The target was a thioredoxin-like fold domain-containing protein from Bacillota.

Target sequence: MLLKQLEEISKMKMFILENCPHCKRARAWIEELKQENPIYQSIEIELIDEQENIEIANRYDYYYVPALFDGNIKLHEGVASKEGIRKIFDKYLKNDI

Starting nanobody sequence, numbered sequentially along the chain: EVQLLESGGGEVQPGGSLRLSCAASGFTVSTSDLSWYRQAPGKQREWVSVIVPSGATGYAESVKGRFTISRDNAKNTLYLQMSSLRAEDTAVYYCAKHDDYSSPDPDYWGQGTLVTVKP

Predicted starting complex, target first:
Amino acid sequence: MLLKQLEEISKMKMFILENCPHCKRARAWIEELKQENPIYQSIEIELIDEQENIEIANRYDYYYVPALFDGNIKLHEGVASKEGIRKIFDKYLKNDI
Amino acid sequence: EVQLLESGGGEVQPGGSLRLSCAASGFTVSTSDLSWYRQAPGKQREWVSVIVPSGATGYAESVKGRFTISRDNAKNTLYLQMSSLRAEDTAVYYCAKHDDYSSPDPDYWGQGTLVTVKP
Repeated sequence: MLLKQLEEISKMKMFILENCPHCKRARAWIEELKQENPIYQSIEIELIDEQENIEIANRYDYYYVPALFDGNIKLHEGVASKEGIRKIFDKYLKNDI
Repeated sequence: EVQLLESGGGEVQPGGSLRLSCAASGFTVSTSDLSWYRQAPGKQREWVSVIVPSGATGYAESVKGRFTISRDNAKNTLYLQMSSLRAEDTAVYYCAKHDDYSSPDPDYWGQGTLVTVKP
């Protein structure tokens, strides 16, 4: 059956830099959202440090971190907000993206 | 007319296993955001696990690796497989349905099923 393929399709990627303040703030907001709404706990996010993963990062169309992707579809790039991330999560759960 | 009916609770020894069931009516489990919650004596109700229409799941840290949420769409039923049970897992377990995934609280609750883990 296709369970393994479905699991990979549902996983977000978040490109970061280790010492990026905007990345740290976005990660904190993601944790806050998951604590506030348990449905967001179903959203698995793979963190990818772009300096440690240059070849992977070069496959994606972005210039600024944090950047969020669903497969090759860019969900966000650059400075984030808690409300902005919440809207991304809501659209992701509806499959509206 | 949304209804949720839990079953499968009982007494088990530490390290034991139980499978809880939640029979759903008035809605389709495969297209719903569904959760398990639990309430231990004297404590607030706490979230345990979630499953969403895509089949993605989430778990509270205290149960991760020991509990598995699943559903049987043909039977319109939600399950919680509990393994490696501990005394702190003793609680009334509730299944719940969310109408709006942007809201933190479930809109519908079952009446609960008691799980007791006795040393």

None of these binders was made or assayed; all structures and binding effects were computed.

## Step 1: positions 52 and 101

Changing V to N at position 52 and Y to E at position 101 gave a far poorer predicted binder than the starting design. In CDR2, V52 had rested against target S42 and L93. In CDR3, Y101 had packed against target I39, D90, L93 and K94, with hydrogen bonds to N37 and D90. The variant could not be placed reliably. Polar and charged groups probably suited this partly hydrophobic surface badly, though neither change was isolated.

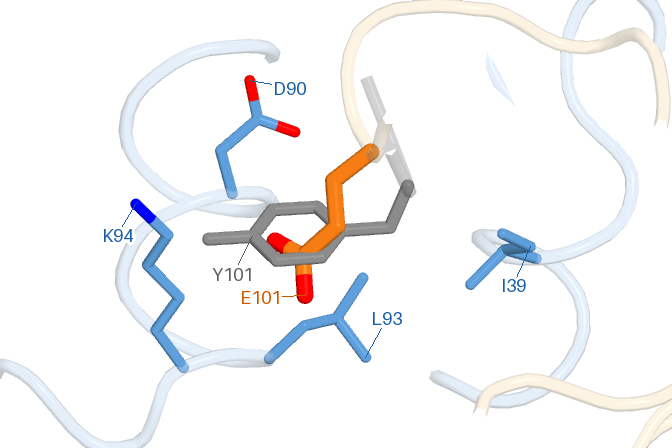
Y to E at position 101, overlaid on the earlier pose, with the old side chain gray, the new one orange and target I39, D90, L93 and K94 blue. Only one of the repeated predictions is pictured each time, with dashes for its possible hydrogen bonds; the text counts only contacts that most of the models share.

## Step 2: positions 57 and 102

With T to S at position 57 and S to K at position 102, the design ranked worse than the start. T57 in CDR2 had only grazed target Q41 and S42, as S102 in CDR3 had grazed target N37, Y40 and D90. No dependable binding pose emerged, and these light contacts did not explain the loss.

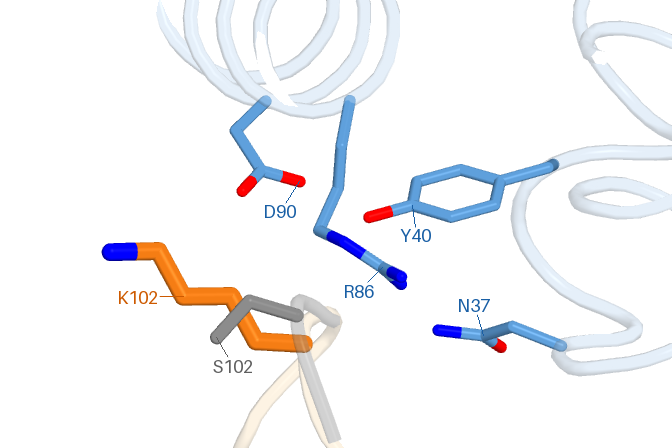
S to K at position 102, with target N37, Y40, R86 and D90.

## Step 3: positions 50 and 98

After changes of V to M at position 50 and H to L at position 98, predicted affinity was far lower than at the start. V50 in CDR2 and H98 in CDR3 had both lain against target I39, with V50 also meeting target S42. The new pose was uncertain. Since both replacements were hydrophobic, shape seemed to matter here as well as nonpolar character.

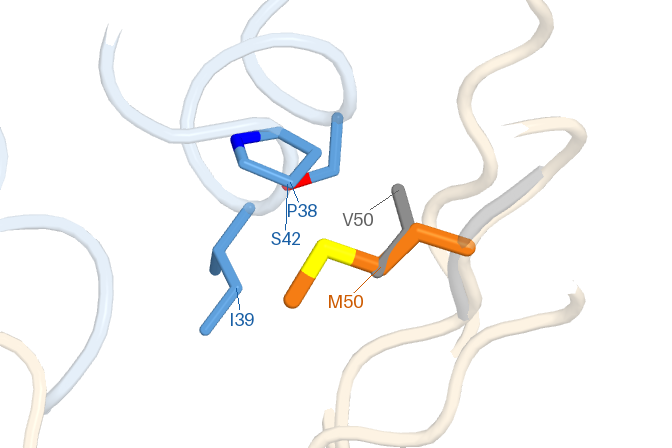
V to M at position 50, overlaid on the earlier pose, with target P38, I39 and S42.

## Step 4: positions 57 and 98

The combination of T to I at position 57 and H to Y at position 98 came out far behind the start in the prediction. The first change removed a hydroxyl beside target Q41 and S42, and the second enlarged the ring that had met target I39. Without a trustworthy pose or single changes to compare, the loss could not be assigned to either.

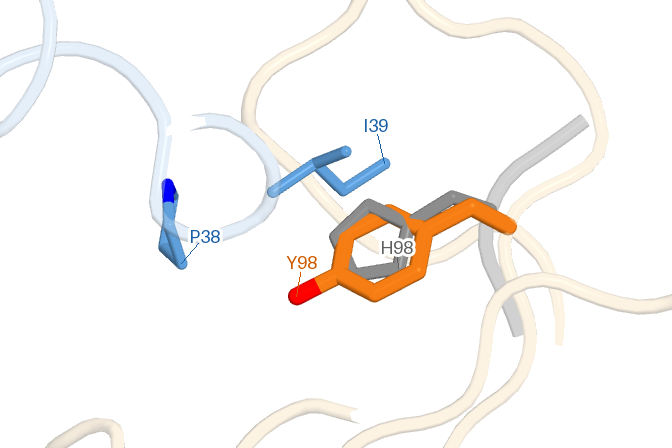
H to Y at position 98, with target P38 and I39.

## Step 5: position 57

A single change, T to N at position 57, ranked about level with the start and was not kept. N57 brushed target Q41 and S42 just as threonine had. One small polar side chain could apparently stand in for another beside these two polar residues.

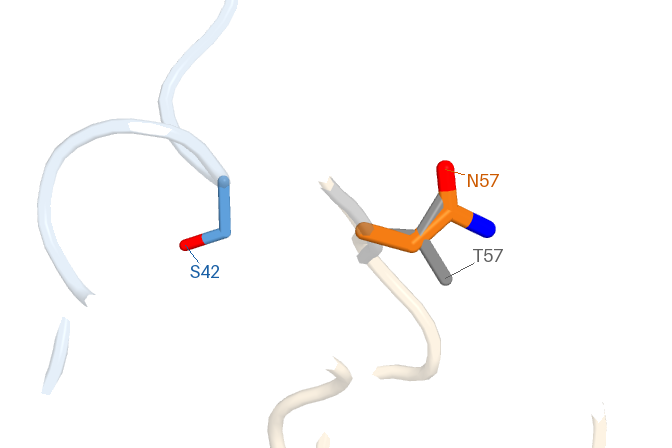
T to N at position 57, with target S42.

## Step 6: position 102

Changing S to Y at position 102 produced a design expected to be a much weaker binder than the start. Serine had sat lightly against target N37, Y40 and D90, whereas the variant had no well-defined placement. A plausible reading was that the site had too little room for an aromatic ring.

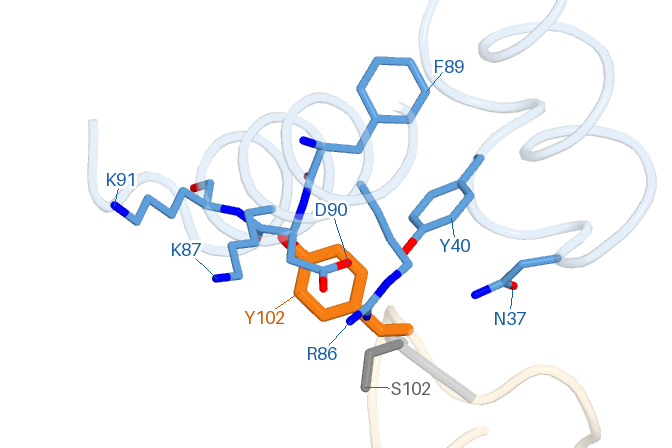
S to Y at position 102, overlaid on the earlier pose, with target residues including N37, Y40, R86 and D90.

## Step 7: positions 98 and 103

With H to Y at position 98 and S to N at position 103, the design ranked better than the start and became the best design so far. Y98 packed against target I39 as histidine had, and N103 kept serine's faint contact with target N37. A broader ring might have covered the isoleucine better, or the amide might have suited its polar neighbour, but the unchanged contacts established neither explanation. Both CDR3 changes were carried forward.

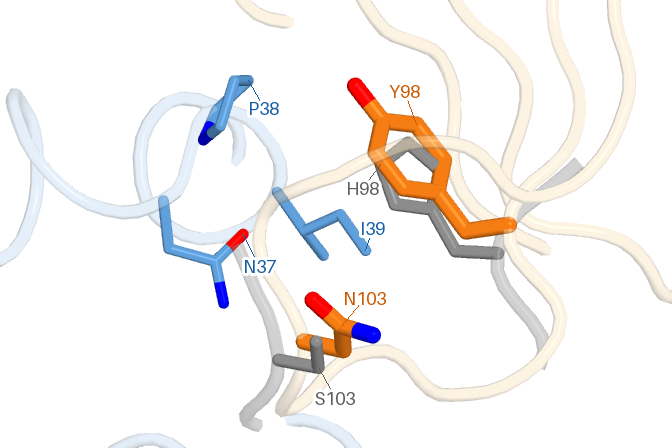
H to Y at position 98 and S to N at position 103, with target N37, P38 and I39.

## Step 8: position 57

Changing T to I at position 57 left predicted affinity lower than that of the best design so far. Both residues only skimmed target Q41 and S42, so the larger, nonpolar isoleucine may have been a poor match for this polar edge. The result suggested that the same change had contributed to the loss in step 4.

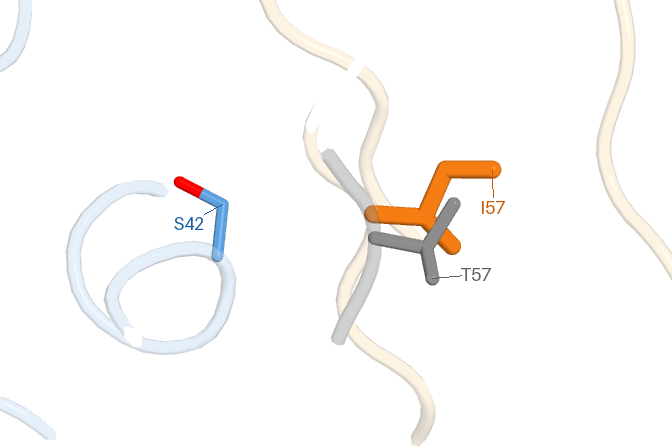
T to I at position 57, with target S42.

## Step 9: positions 98 and 101

Together, Y to I at position 98 and Y to W at position 101 ranked far worse than the best design so far. Both tyrosines had contacted target I39, and Y101 had also packed against target D90 and L93 and hydrogen-bonded to N37 and D90. The variant's position on the target was unresolved. Reshaping two side chains around I39 at once may have spoiled the fit.

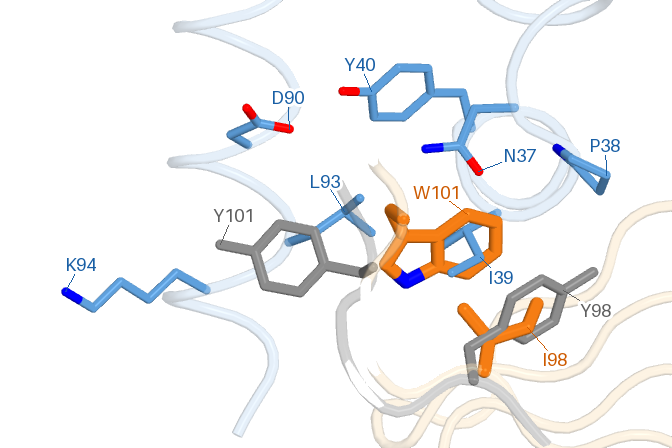
Y to I at position 98 and Y to W at position 101, overlaid on the earlier pose, with target residues including N37, I39, D90 and L93.

## Step 10: positions 50 and 101

Changing V to I at position 50 and Y to M at position 101 made a far poorer predicted binder than the best design so far. V50 and Y101 had both pressed against target I39, and the new contacts could not be modelled with confidence. Extra bulk at position 50 or a flexible chain at position 101 could have been responsible.

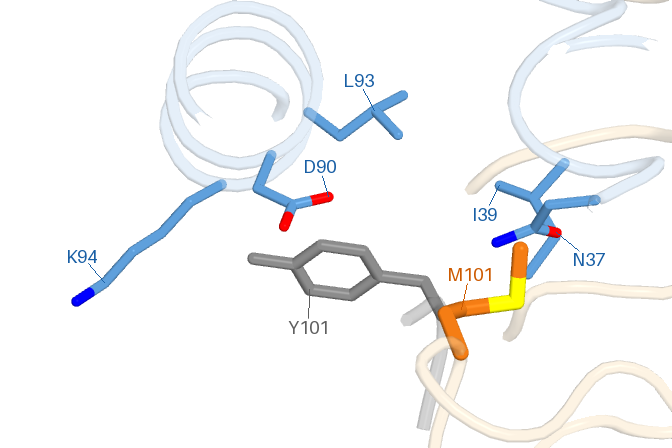
Y to M at position 101, overlaid on the earlier pose, with target N37, I39, D90, L93 and K94.

## Step 11: positions 57 and 102

A design carrying T to I at position 57 and S to G at position 102 came out behind the best design so far in the prediction. I57 still grazed target Q41 and S42, while G102 kept serine's light contact with target N37 but lost that with D90. Isoleucine alone had caused a similar setback in step 8, so glycine provided no rescue, and its own effect remained unclear.

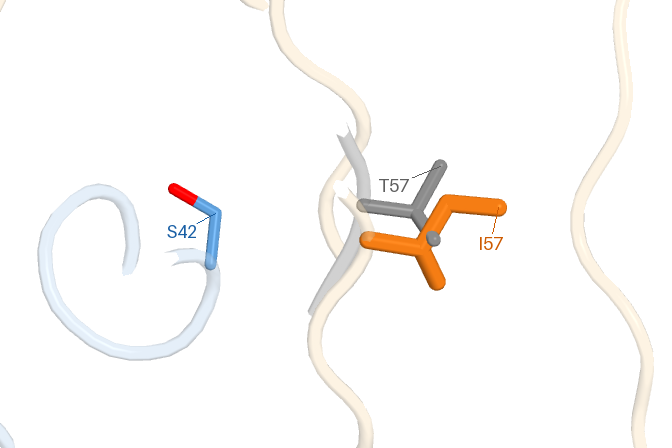
T to I at position 57, with target S42.

## Step 12: positions 33 and 100

After changes of D to T at position 33 and D to S at position 100, predicted affinity was higher, and this variant replaced the best design so far. In CDR1, T33 lay against target I39 as aspartate had. In CDR3, S100 lightly touched the same residue, where D100 had made no consistent contact. Elsewhere, binder Y101 lost its packing against target D90 and its hydrogen bond to that residue's backbone.

Carboxylates are costly to withdraw from water, so removing two near a hydrophobic side chain may have outweighed those losses. The share due to each change was unknown, and both were retained.

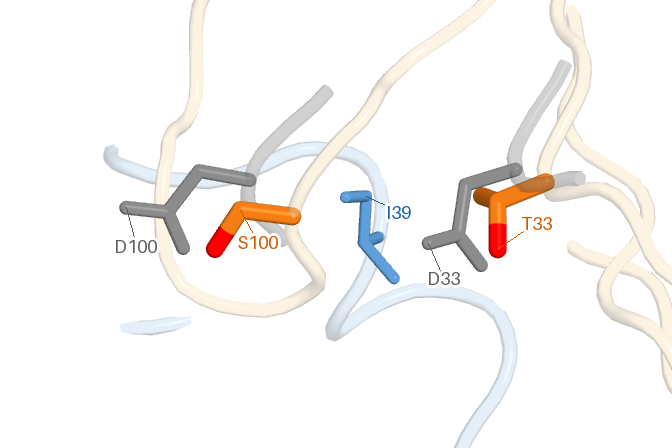
D to T at position 33 and D to S at position 100, with target I39.

## Step 13: positions 52 and 101

With V to T at position 52 and Y to W at position 101, the variant was expected to be a weaker binder than the best design so far. V52 had packed against target S42, whereas T52 merely brushed target S42 and D96. W101 preserved tyrosine's backbone hydrogen bond to target N37 and its packing against L93 and K94, and also reached I39 and D90. The wider contact brought no net benefit, perhaps because packing loosened at position 52 or because tryptophan fitted awkwardly.

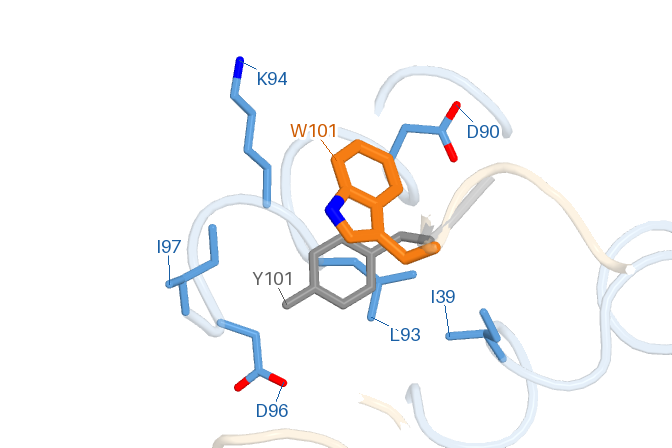
Y to W at position 101, with target residues including I39, D90, L93 and K94.

## Step 14: position 98

Changing Y to H at position 98 left predicted affinity about the same, and the best design so far kept its tyrosine. Either ring rested against target I39. This hinted that binder N103 had mattered in step 7, although the intervening changes at positions 33 and 100 made that inference tentative.

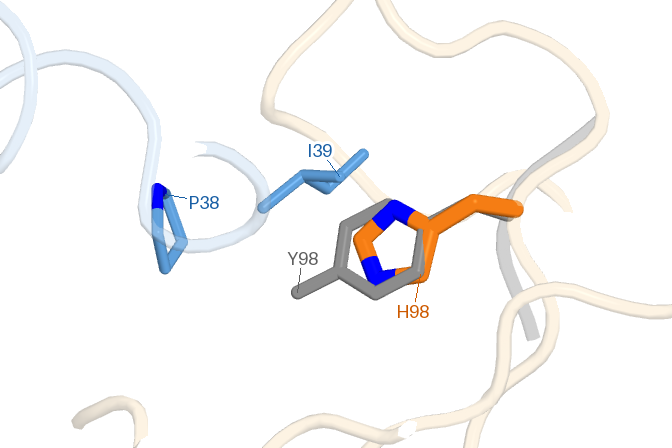
Y to H at position 98, with target P38 and I39.

## Step 15: positions 98 and 103

The pairing of Y to E at position 98 and N to D at position 103 ranked far worse than the best design so far. Y98 had packed against target I39, and N103 had skimmed target N37 and I39. No reliable pose was obtained. Two added negative charges near the isoleucine were a likely cause, consistent with the gain when two were removed in step 12.

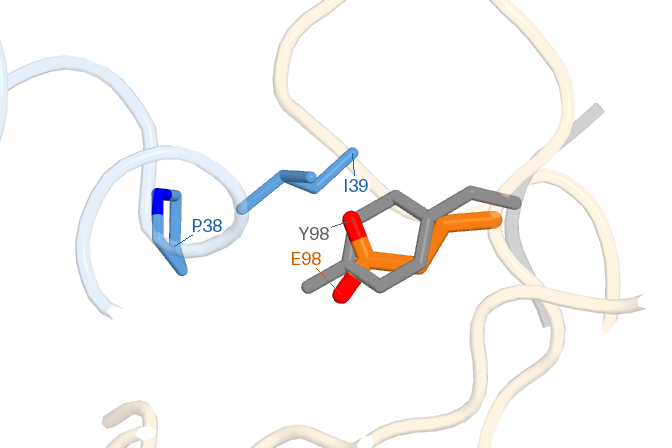
Y to E at position 98, overlaid on the earlier pose, with target P38 and I39.

## Step 16: position 101

A single change, Y to V at position 101, came out ahead in the prediction and was adopted into the best design so far. V101 kept the backbone hydrogen bond to target N37 and the packing against L93, while exchanging contact with target K94 for I39. The compact, branched side chain probably fitted the hydrophobic pair of I39 and L93 more neatly than tyrosine did in this design. The hydrogen bond, being made by the main chain, did not require an aromatic residue.

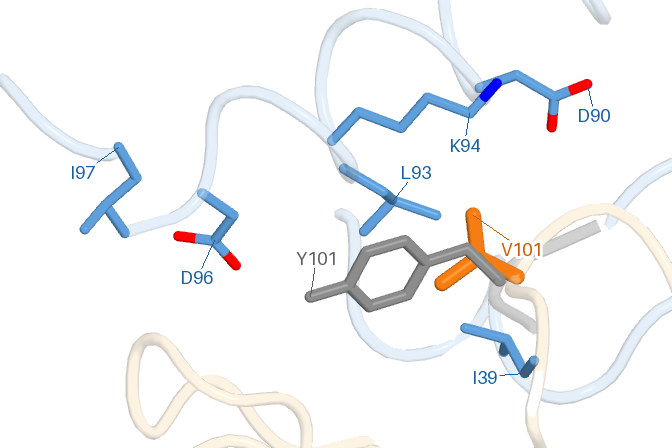
Y to V at position 101, with target residues including I39, D90, L93 and K94.

## Step 17: positions 100 and 102

Changing S to V at position 100 and S to Q at position 102 yielded a poorer predicted binder than the best design so far. V100 touched target I39 as lightly as serine had. Q102 packed against target D90, where S102 had only grazed it and N37. The loss fitted the earlier setbacks with larger residues at position 102, although valine could also have contributed.

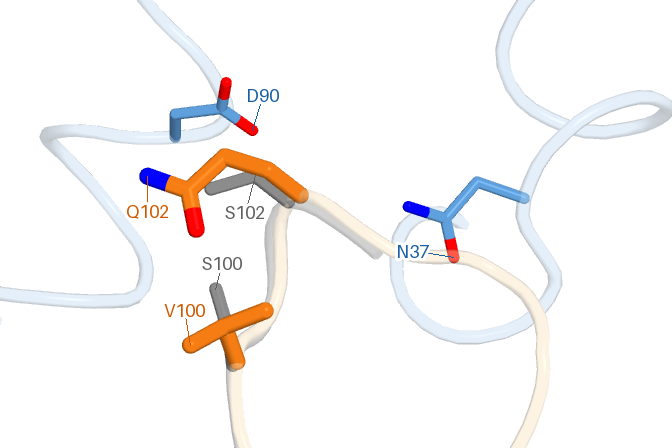
S to V at position 100 and S to Q at position 102, with target N37 and D90.

## Step 18: position 98

The change of Y to H at position 98, now made alongside binder V101, ranked about the same as the best design so far and was not carried forward. Histidine again took over tyrosine's contact with target I39, supporting the view that either flat ring served at this site.

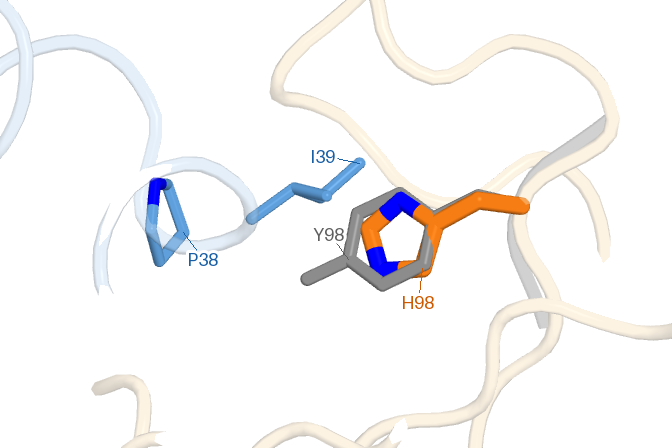
Y to H at position 98, with target P38 and I39.

## The resulting design and the target's preferences

The best design overall was that of step 16, which differed from the start by T33, Y98, S100, V101 and N103. It ranked far better than the starting nanobody, and its interface was predicted with moderate confidence.

Final sequence: EVQLLESGGGEVQPGGSLRLSCAASGFTVSTSTLSWYRQAPGKQREWVSVIVPSGATGYAESVKGRFTISRDNAKNTLYLQMSSLRAEDTAVYYCAKYDSVSNPDPDYWGQGTLVTVKP

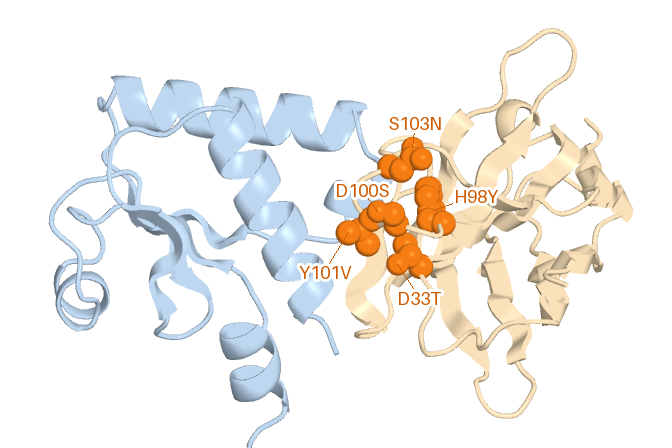
The whole final complex, with the target pale blue, the binder pale orange and the side chains that differ from the start as orange spheres.

The modelled interface centred on target I39, a helix residue contacted by binder T33, V50, Y98 and V101. V101 also reached target L93 and made a backbone hydrogen bond to N37 in a target loop. Around this core, binder V52 met target S42, binder P104 met target N37, and framework W47 met target P38 and Q41. W47 and P104 were never varied.

The predictions favored uncharged side chains of suitable shape around I39. Single changes gave the clearest evidence: compact, hydrophobic valine over tyrosine at position 101, either histidine or tyrosine at 98, polar threonine or asparagine rather than isoleucine at 57, and small serine over tyrosine at 102. Paired changes, less conclusively, supported neutral polar residues at 33, 100 and 103 and keeping valine at 50 and 52. The predictions weighed against acidic residues near target I39 and L93, added bulk at binder position 102, and the assumption that any hydrophobic residue, or one making more contacts, would be an improvement.